# Shaping a minibinder against Arabidopsis early nodulin-like protein 8

The target is the phytocyanin domain of early nodulin-like protein 8 from Arabidopsis thaliana.

Target sequence: TLYKVGDLDAWGIPIDAKVYSKWPKSHSFKIGDSLLFLYPPSEDSLIQVTPSNFKSCNTKDPILYMNDGNSLFNLTQNGTLYFTSANPGHCTKYQKLLVSVGT

Starting minibinder: QLSKEEEEAEEQRKIDQQWAILYQKLKRMLLKFPGEKKLSLEDAKEIVREMLKEAAGSMSSEEFFEFLRAVAKNMPEKFRDALRKAIEEVEKEQ

Backbone model:
């Protein structure tokens, strides 16, 4: 299944701090699913980070970096994934997403 | 059969990206109003007019107002009523 991250809210500094904490609770993510992040490419980005960097909003040295505005991420392993934006201030304004993938 | 499904999916992703770009612009304008104070009708109308100008080259005014009505329903309460009323009034001006 392809999930549009945030639905109509898309990917960006959320209008409400809980947008990205609530969105994943409405879904059951499994291996084989995909996440689609939609955003203006000149104004935002997508990074995958470690759990500690997710908590601290340290966006240096990300595991993965995308800035094409239409970023597709395939879920290939069980576990927890941590996403945020590399753009300054975006993570601390709660543009951060935790995705738990199960079998 | 497969190319039709792939073509439709790609077209839908382009449409969705266009909406996401417009939504980010709307959010940036709304985020300029911090705190718990409710958005005024006059500020909301200015935001809607600016958004309409930016959308004019990429979509019809009918598509634009449908977009705004859909996203306004999901906005925090401090913005929701003012946006709904502003959308109605600015659309009537068109």
């Amino acid at each position: 299944t392809l999930y549009k991250v945030g639905d109509l809210d898309a990917w960006g500094i959320p209008i409400d701090a809980k947008v990205y904490s609530k969105w994943p609770k409405s879904h059951s993510f499994k291996i084989g699913d995909s996440l689609l992040f939609l955003y203006p490419p000149s104004e935002d980005s997508l990074i995958q980070v470690t759990p500690s960097n997710f908590k601290s909003c340290n966006t240096k040295d990300p595991i993965l970096y995308m800035n094409d505005g239409n970023s597709l991420f395939n879920l290939t392993q069980n576990g927890t994934l941590y996403f945020t934006s590399a753009n300054p201030g975006h993570c601390t304004k709660y543009q951060k997403l935790l995705v738990s993938v199960g079998t | 059969q497969l190319s039709k499904e792939e073509e439709e999916a790609e077209e839908q992703r382009k449409i969705d990206q266009q909406w996401a770009i417009l939504y980010q612009k709307l959010k940036r304008m709304l985020l300029k109003f911090p705190g718990e104070k409710k958005l005024s009708l006059e500020d909301a109308k200015e935001i809607v007019r600016e958004m309409l100008k930016e959308a004019a080259g990429s979509m019809s005014s009918e598509e634009f107002f449908e977009f705004l009505r859909a996203v306004a329903k999901n906005m925090p309460e401090k913005f929701r009523d003012a946006l709904r009323k502003a959308i109605e009034e600015v659309e009537k001006e068109q």

Every structure and change in binding described here is computed by a model that judges predicted interfaces, and none is measured.

## Helices 1 and 3 and the target's loops

The first mutant is I21F+Y23W+A70F. On binder helix 1, I21 rests against target P40, while Y23 lies on target L8 and D9 and hydrogen-bonds to D9. A70, on helix 3, grazes target L8. Predicted affinity decreases, and the starting sequence remains the working design. The model cannot place this mutant reliably, so there are no contacts to show which larger side chain is responsible.

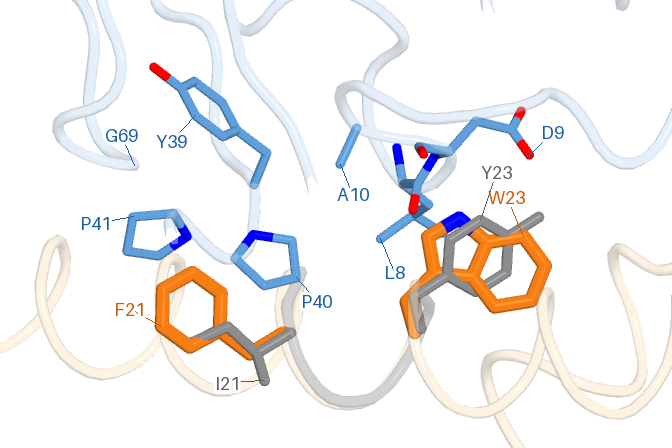
Binder Y23W and I21F are shown with old side chains in gray, new ones in orange, and target residues, including L8, D9 and P40, in blue. Throughout, dashed lines are the polar contacts of just the one model drawn; a bond that most other predictions lack is treated as absent in the text.

Y23R+P34L+N74K replaces the same tyrosine, a loop proline with no lasting target contact, and a helix 3 asparagine at the edge of target L8. The predicted effect is strongly negative. Again no dependable binding mode emerges, and the loss cannot be assigned to any one substitution.

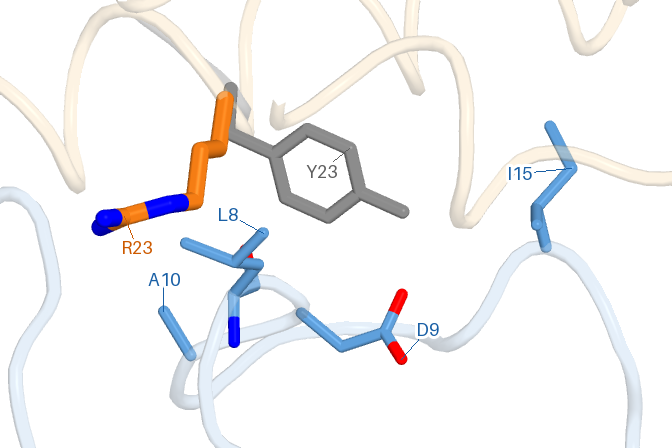
Binder Y23R is shown with target L8, D9, A10 and I15.

Y23R+Q24Y+R28K changes only helix 1. Besides Y23, it replaces Q24, which touches target P40 and hydrogen-bonds to the backbone of target W11, and R28, which forms a salt bridge with target E43. Predicted affinity increases slightly, and this becomes the working design.

Binder R23 hydrogen-bonds to the target's L8 backbone and pairs with its acidic D9, while K28 keeps the bridge to E43. Y24 spreads across target G12, P40, E43 and D44, hydrogen-bonding to D44 and the E43 backbone. Its broad ring and polar tip may outweigh the hydrogen bonds that binder Q17 and K27 lose, although the three substitutions are not separated here.

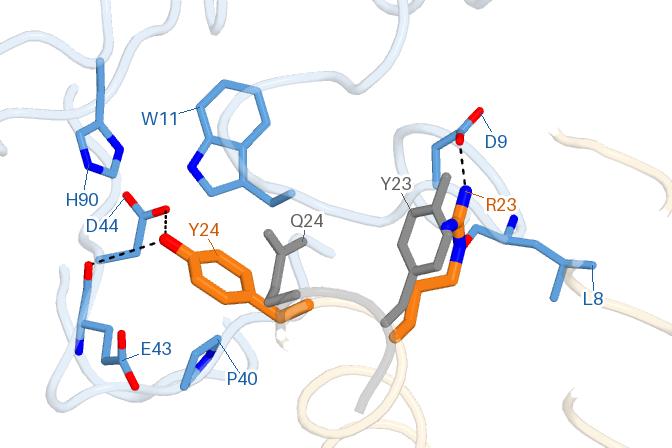
Binder Q24Y and Y23R are shown with target residues including L8, D9, P40, E43 and D44.

## The rim of the interface

A70I enlarges the binder alanine that skims target L8. Predicted affinity decreases. The isoleucine finds no stable partner on the target, and binder R13 loses its contact with target L36. Extra bulk here may shift how the binder sits.

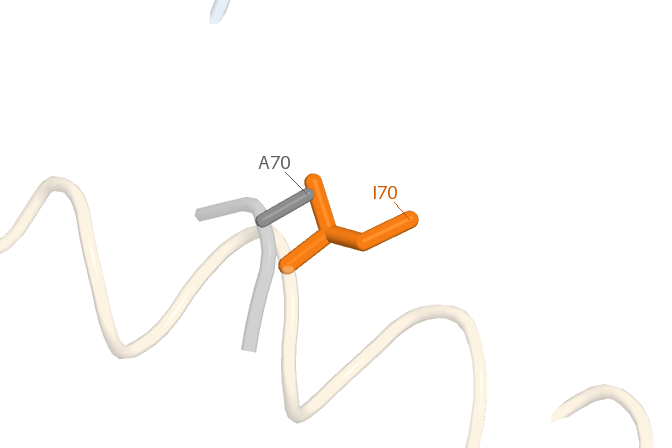
Binder A70I is shown, with no target residue near enough to draw.

K14P replaces a helix 1 lysine that only brushes target N70. The predicted effect is negative. The proline makes no lasting contact, and binder R13 and Q17 no longer lie against target L36 and G69, respectively. Proline lacks the backbone NH used in helical hydrogen bonding, so it probably disturbs this stretch of helix.

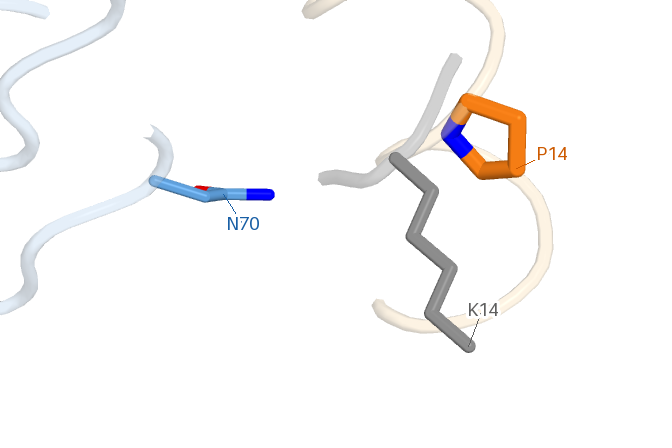
Binder K14P is shown beside target N70.

D81E lengthens an acidic helix 4 residue that does not engage the target. Predicted affinity is essentially unchanged, and the working design keeps D81. The glutamate also stays out of the interface, which likely explains why the swap matters so little.

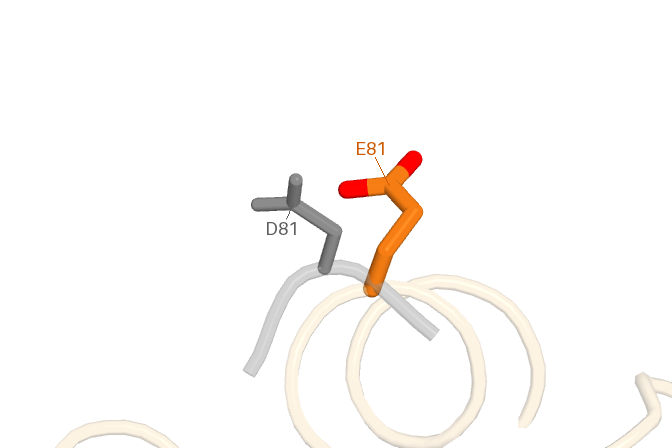
Binder D81E is shown, with no target residue in drawing range.

R13N shortens the binder arginine that lies against L36 on a target strand. Predicted affinity decreases. The asparagine holds no contact with the target, suggesting that arginine is useful here for its reach, with its hydrocarbon stem covering the leucine.

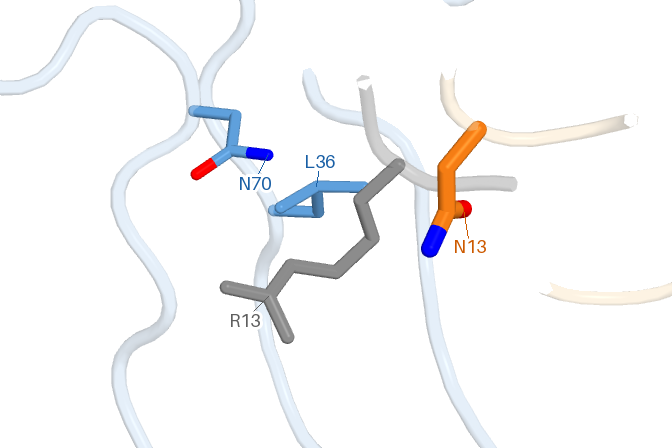
Binder R13N is shown with target L36 and N70.

## Along the binding face of helix 1

L31E puts a charge in place of the binder leucine that sits against target I13 and I15. The predicted effect is negative. Glutamate only grazes I13, and the salt bridge from binder K28 to target E43 disappears. A carboxylate is costly to strip of water, so it probably suits these nonpolar isoleucines poorly.

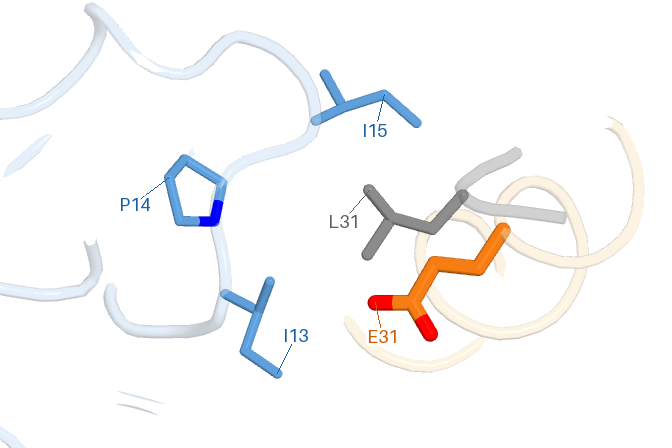
Binder L31E is shown with target I13, P14 and I15.

Y24T removes the binder ring that spans target G12, P40, E43 and D44. Predicted affinity decreases. Threonine retains only the contact with P40 and none of tyrosine's hydrogen bonds to the target. This single substitution supports the value of Y24: threonine also has a hydroxyl, but seems too short to bring it to target D44.

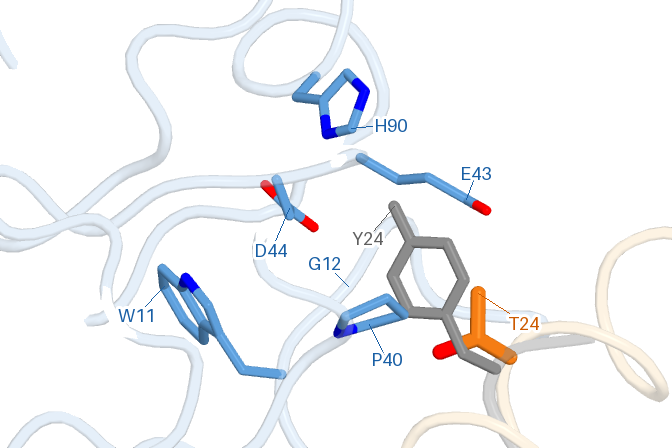
Binder Y24T is shown with target residues including G12, P40, E43 and D44.

L31M returns to the leucine facing target I13 and I15. The predicted effect is slightly positive, and M31 joins the working design. Methionine keeps both contacts; elsewhere, binder N74 settles against target L8 and Y24 loses its hydrogen bond to the target's E43 backbone. Taken with L31E, this suggests that the site prefers a nonpolar side chain, with a flexible one perhaps fitting a little better.

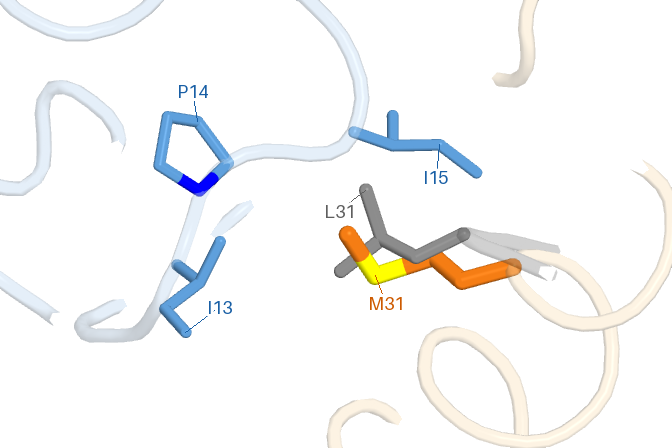
Binder L31M is shown with target I13, P14 and I15.

K14T+D16W+A70W alters binder D16, which forms a salt bridge with target K4 and touches target L38, along with the light contacts of K14 with target N70 and A70 with target L8. Predicted affinity decreases.

W16 covers target K4, L36 and L38, and W70 reaches target L8. However, the bridge to K4 is gone, and binder L30, M31 and F79 all lose contact with target I15. The new contacts may be worth less than those they displace, though no single substitution can be blamed.

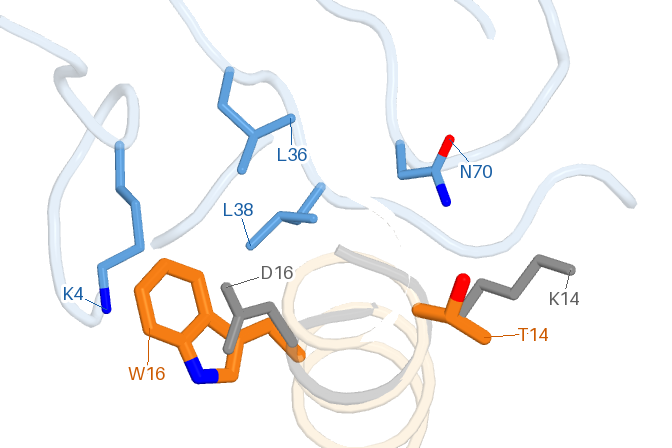
Binder D16W and K14T are shown with target K4, L36, L38 and N70.

## Around target L8 and P40

V71Q replaces a helix 3 valine that has no consistent contact with the target. Predicted affinity increases, and Q71 is carried forward. The glutamine only skims target L8, while binder Y24 regains its hydrogen bond to the target's E43 backbone. An indirect adjustment of the helices is possible, but these small changes do not clearly explain the gain.

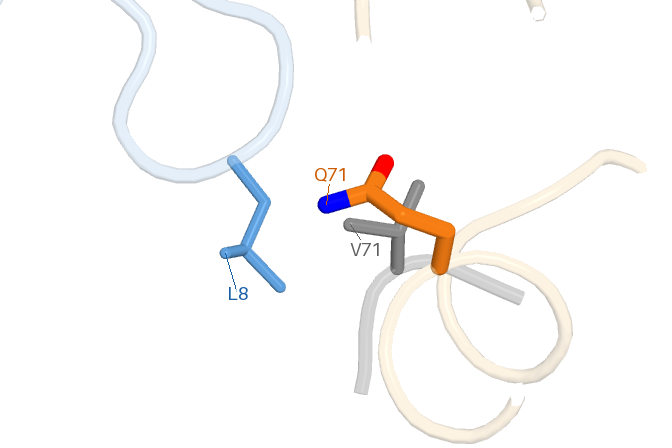
Binder V71Q is shown near target L8.

Q17Y+I21Y+M31L changes three interface residues. Binder Q17 lies against target G69 and N70 and hydrogen-bonds to N70, I21 meets target P40, and M31 covers target I13 and I15. Predicted affinity decreases sharply.

Y17 contacts target P41 instead of G69 and N70, while Y21 and L31 keep their predecessors' partners. Binder R13 and D16 also lose their packing against the target's strands. Leucine is only slightly less favorable than methionine at position 31, so the tyrosines probably account for most of the loss, perhaps by displacing helix 1.

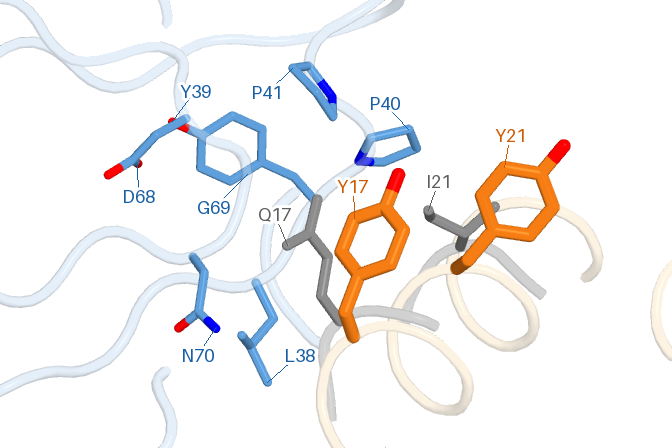
Binder Q17Y and I21Y are shown with target residues including P40, P41, G69 and N70.

I21W+Y24V+M75L enlarges the residue on target P40, removes the tyrosine bonded to target E43 and D44, and replaces a loop methionine that touches target I15. The predicted effect is strongly negative, and the model finds no trustworthy placement for the binder. Losing Y24 plausibly contributes, given Y24T, but the other substitutions may matter too.

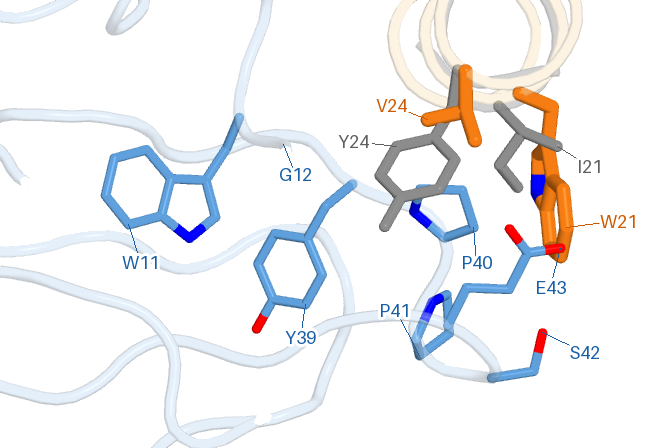
Binder Y24V and I21W are shown with target residues including W11, G12, P40 and E43.

## Helices 3 and 4

A70S+Q71R+N74K changes the binder residues around target L8, which A70 and Q71 brush and N74 contacts more fully. Predicted affinity decreases. R71 hydrogen-bonds to the target's L8 backbone and forms a salt bridge with its D9, K74 stays on L8, and S70 makes no lasting contact. Meanwhile, binder Y24 loses target E43 and binder R13 loses target N70. An attractive new salt bridge apparently cannot offset the costs elsewhere.

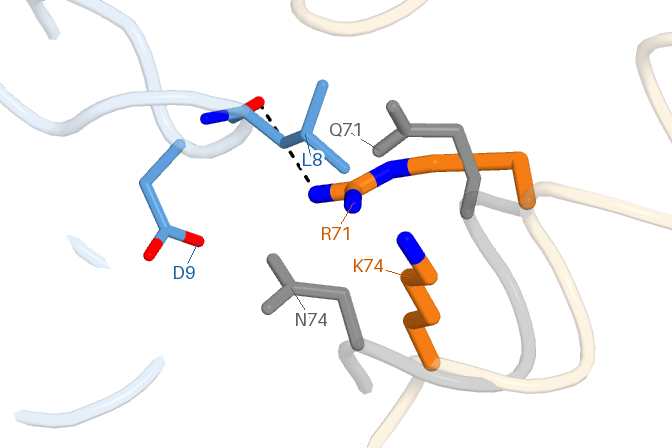
Binder Q71R and N74K are shown with target L8 and D9.

A70S alone adds a hydroxyl to the alanine bordering target L8. The predicted effect is about neutral, so A70 stays. Serine makes the same faint contact, consistent with a position that tolerates small side chains. The previous mutant's loss therefore probably involves Q71R, N74K or both.

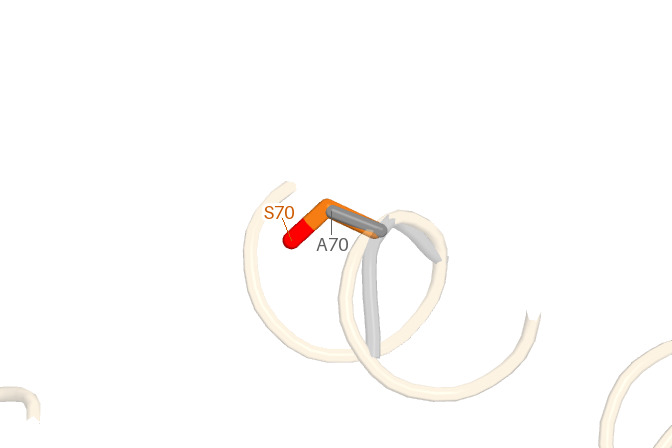
Binder A70S is shown, with no target residue close enough to include.

I87V trims a helix 4 isoleucine that makes no sustained contact with the target. Predicted affinity hardly changes, and the substitution is not kept. Valine likewise stays out of the interface, and the fold seems to tolerate the smaller side chain.

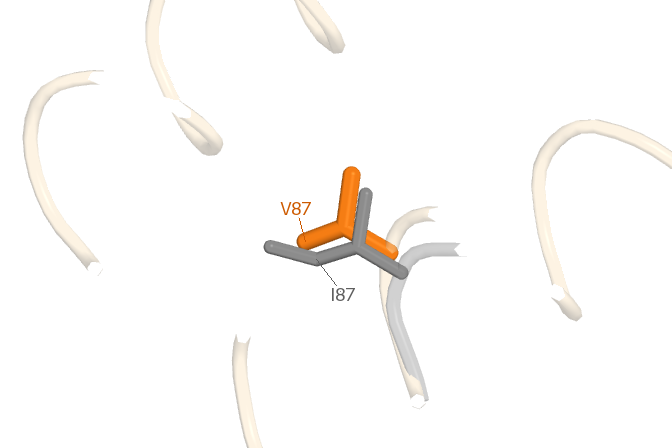
Binder I87V is shown, with no target residue near enough to appear.

## The whole interface

The best design carries Y23R+Q24Y+R28K+L31M+V71Q. Its predicted affinity is far higher than that of the starting design, and its interface is modelled with moderate confidence.

Final minibinder: QLSKEEEEAEEQRKIDQQWAILRYKLKKMLMKFPGEKKLSLEDAKEIVREMLKEAAGSMSSEEFFEFLRAQAKNMPEKFRDALRKAIEEVEKEQ

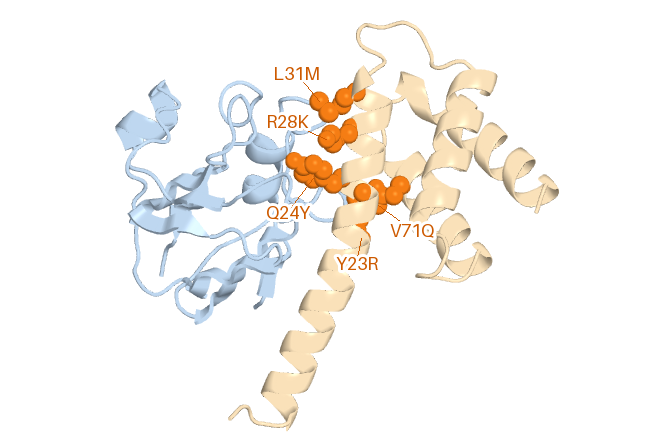
The final complex is shown with the target in pale blue, the binder in pale orange, and side chains that differ from the start as orange spheres.

The predictions favor an interface carried mainly by binder helix 1. Position 24 suits a tyrosine that lies on target P40 and hydrogen-bonds to target D44 and the E43 backbone. Position 31 suits a nonpolar side chain, methionine slightly more than leucine, against target I13 and I15, with binder L30, M75, P76 and F79 also gathered around I15. At position 13, arginine's reach to target L36 is favored over a shorter asparagine.

The favored design also pairs an acid at 16 with target K4 and a base at 28 with target E43. It places Q17 on target N70, A20 on target L38, I21 on target P40, and R23 and N74 on target L8, though none of these positions is varied alone. On helix 3, the predictions favor a small residue at 70 and glutamine over valine at 71.

They argue against proline within helix 1, a negative charge at 31, a short side chain at 24 and bulk at 70. Large aromatic residues at 16, 17 and 21 also look unfavorable, although that evidence comes only from combined substitutions.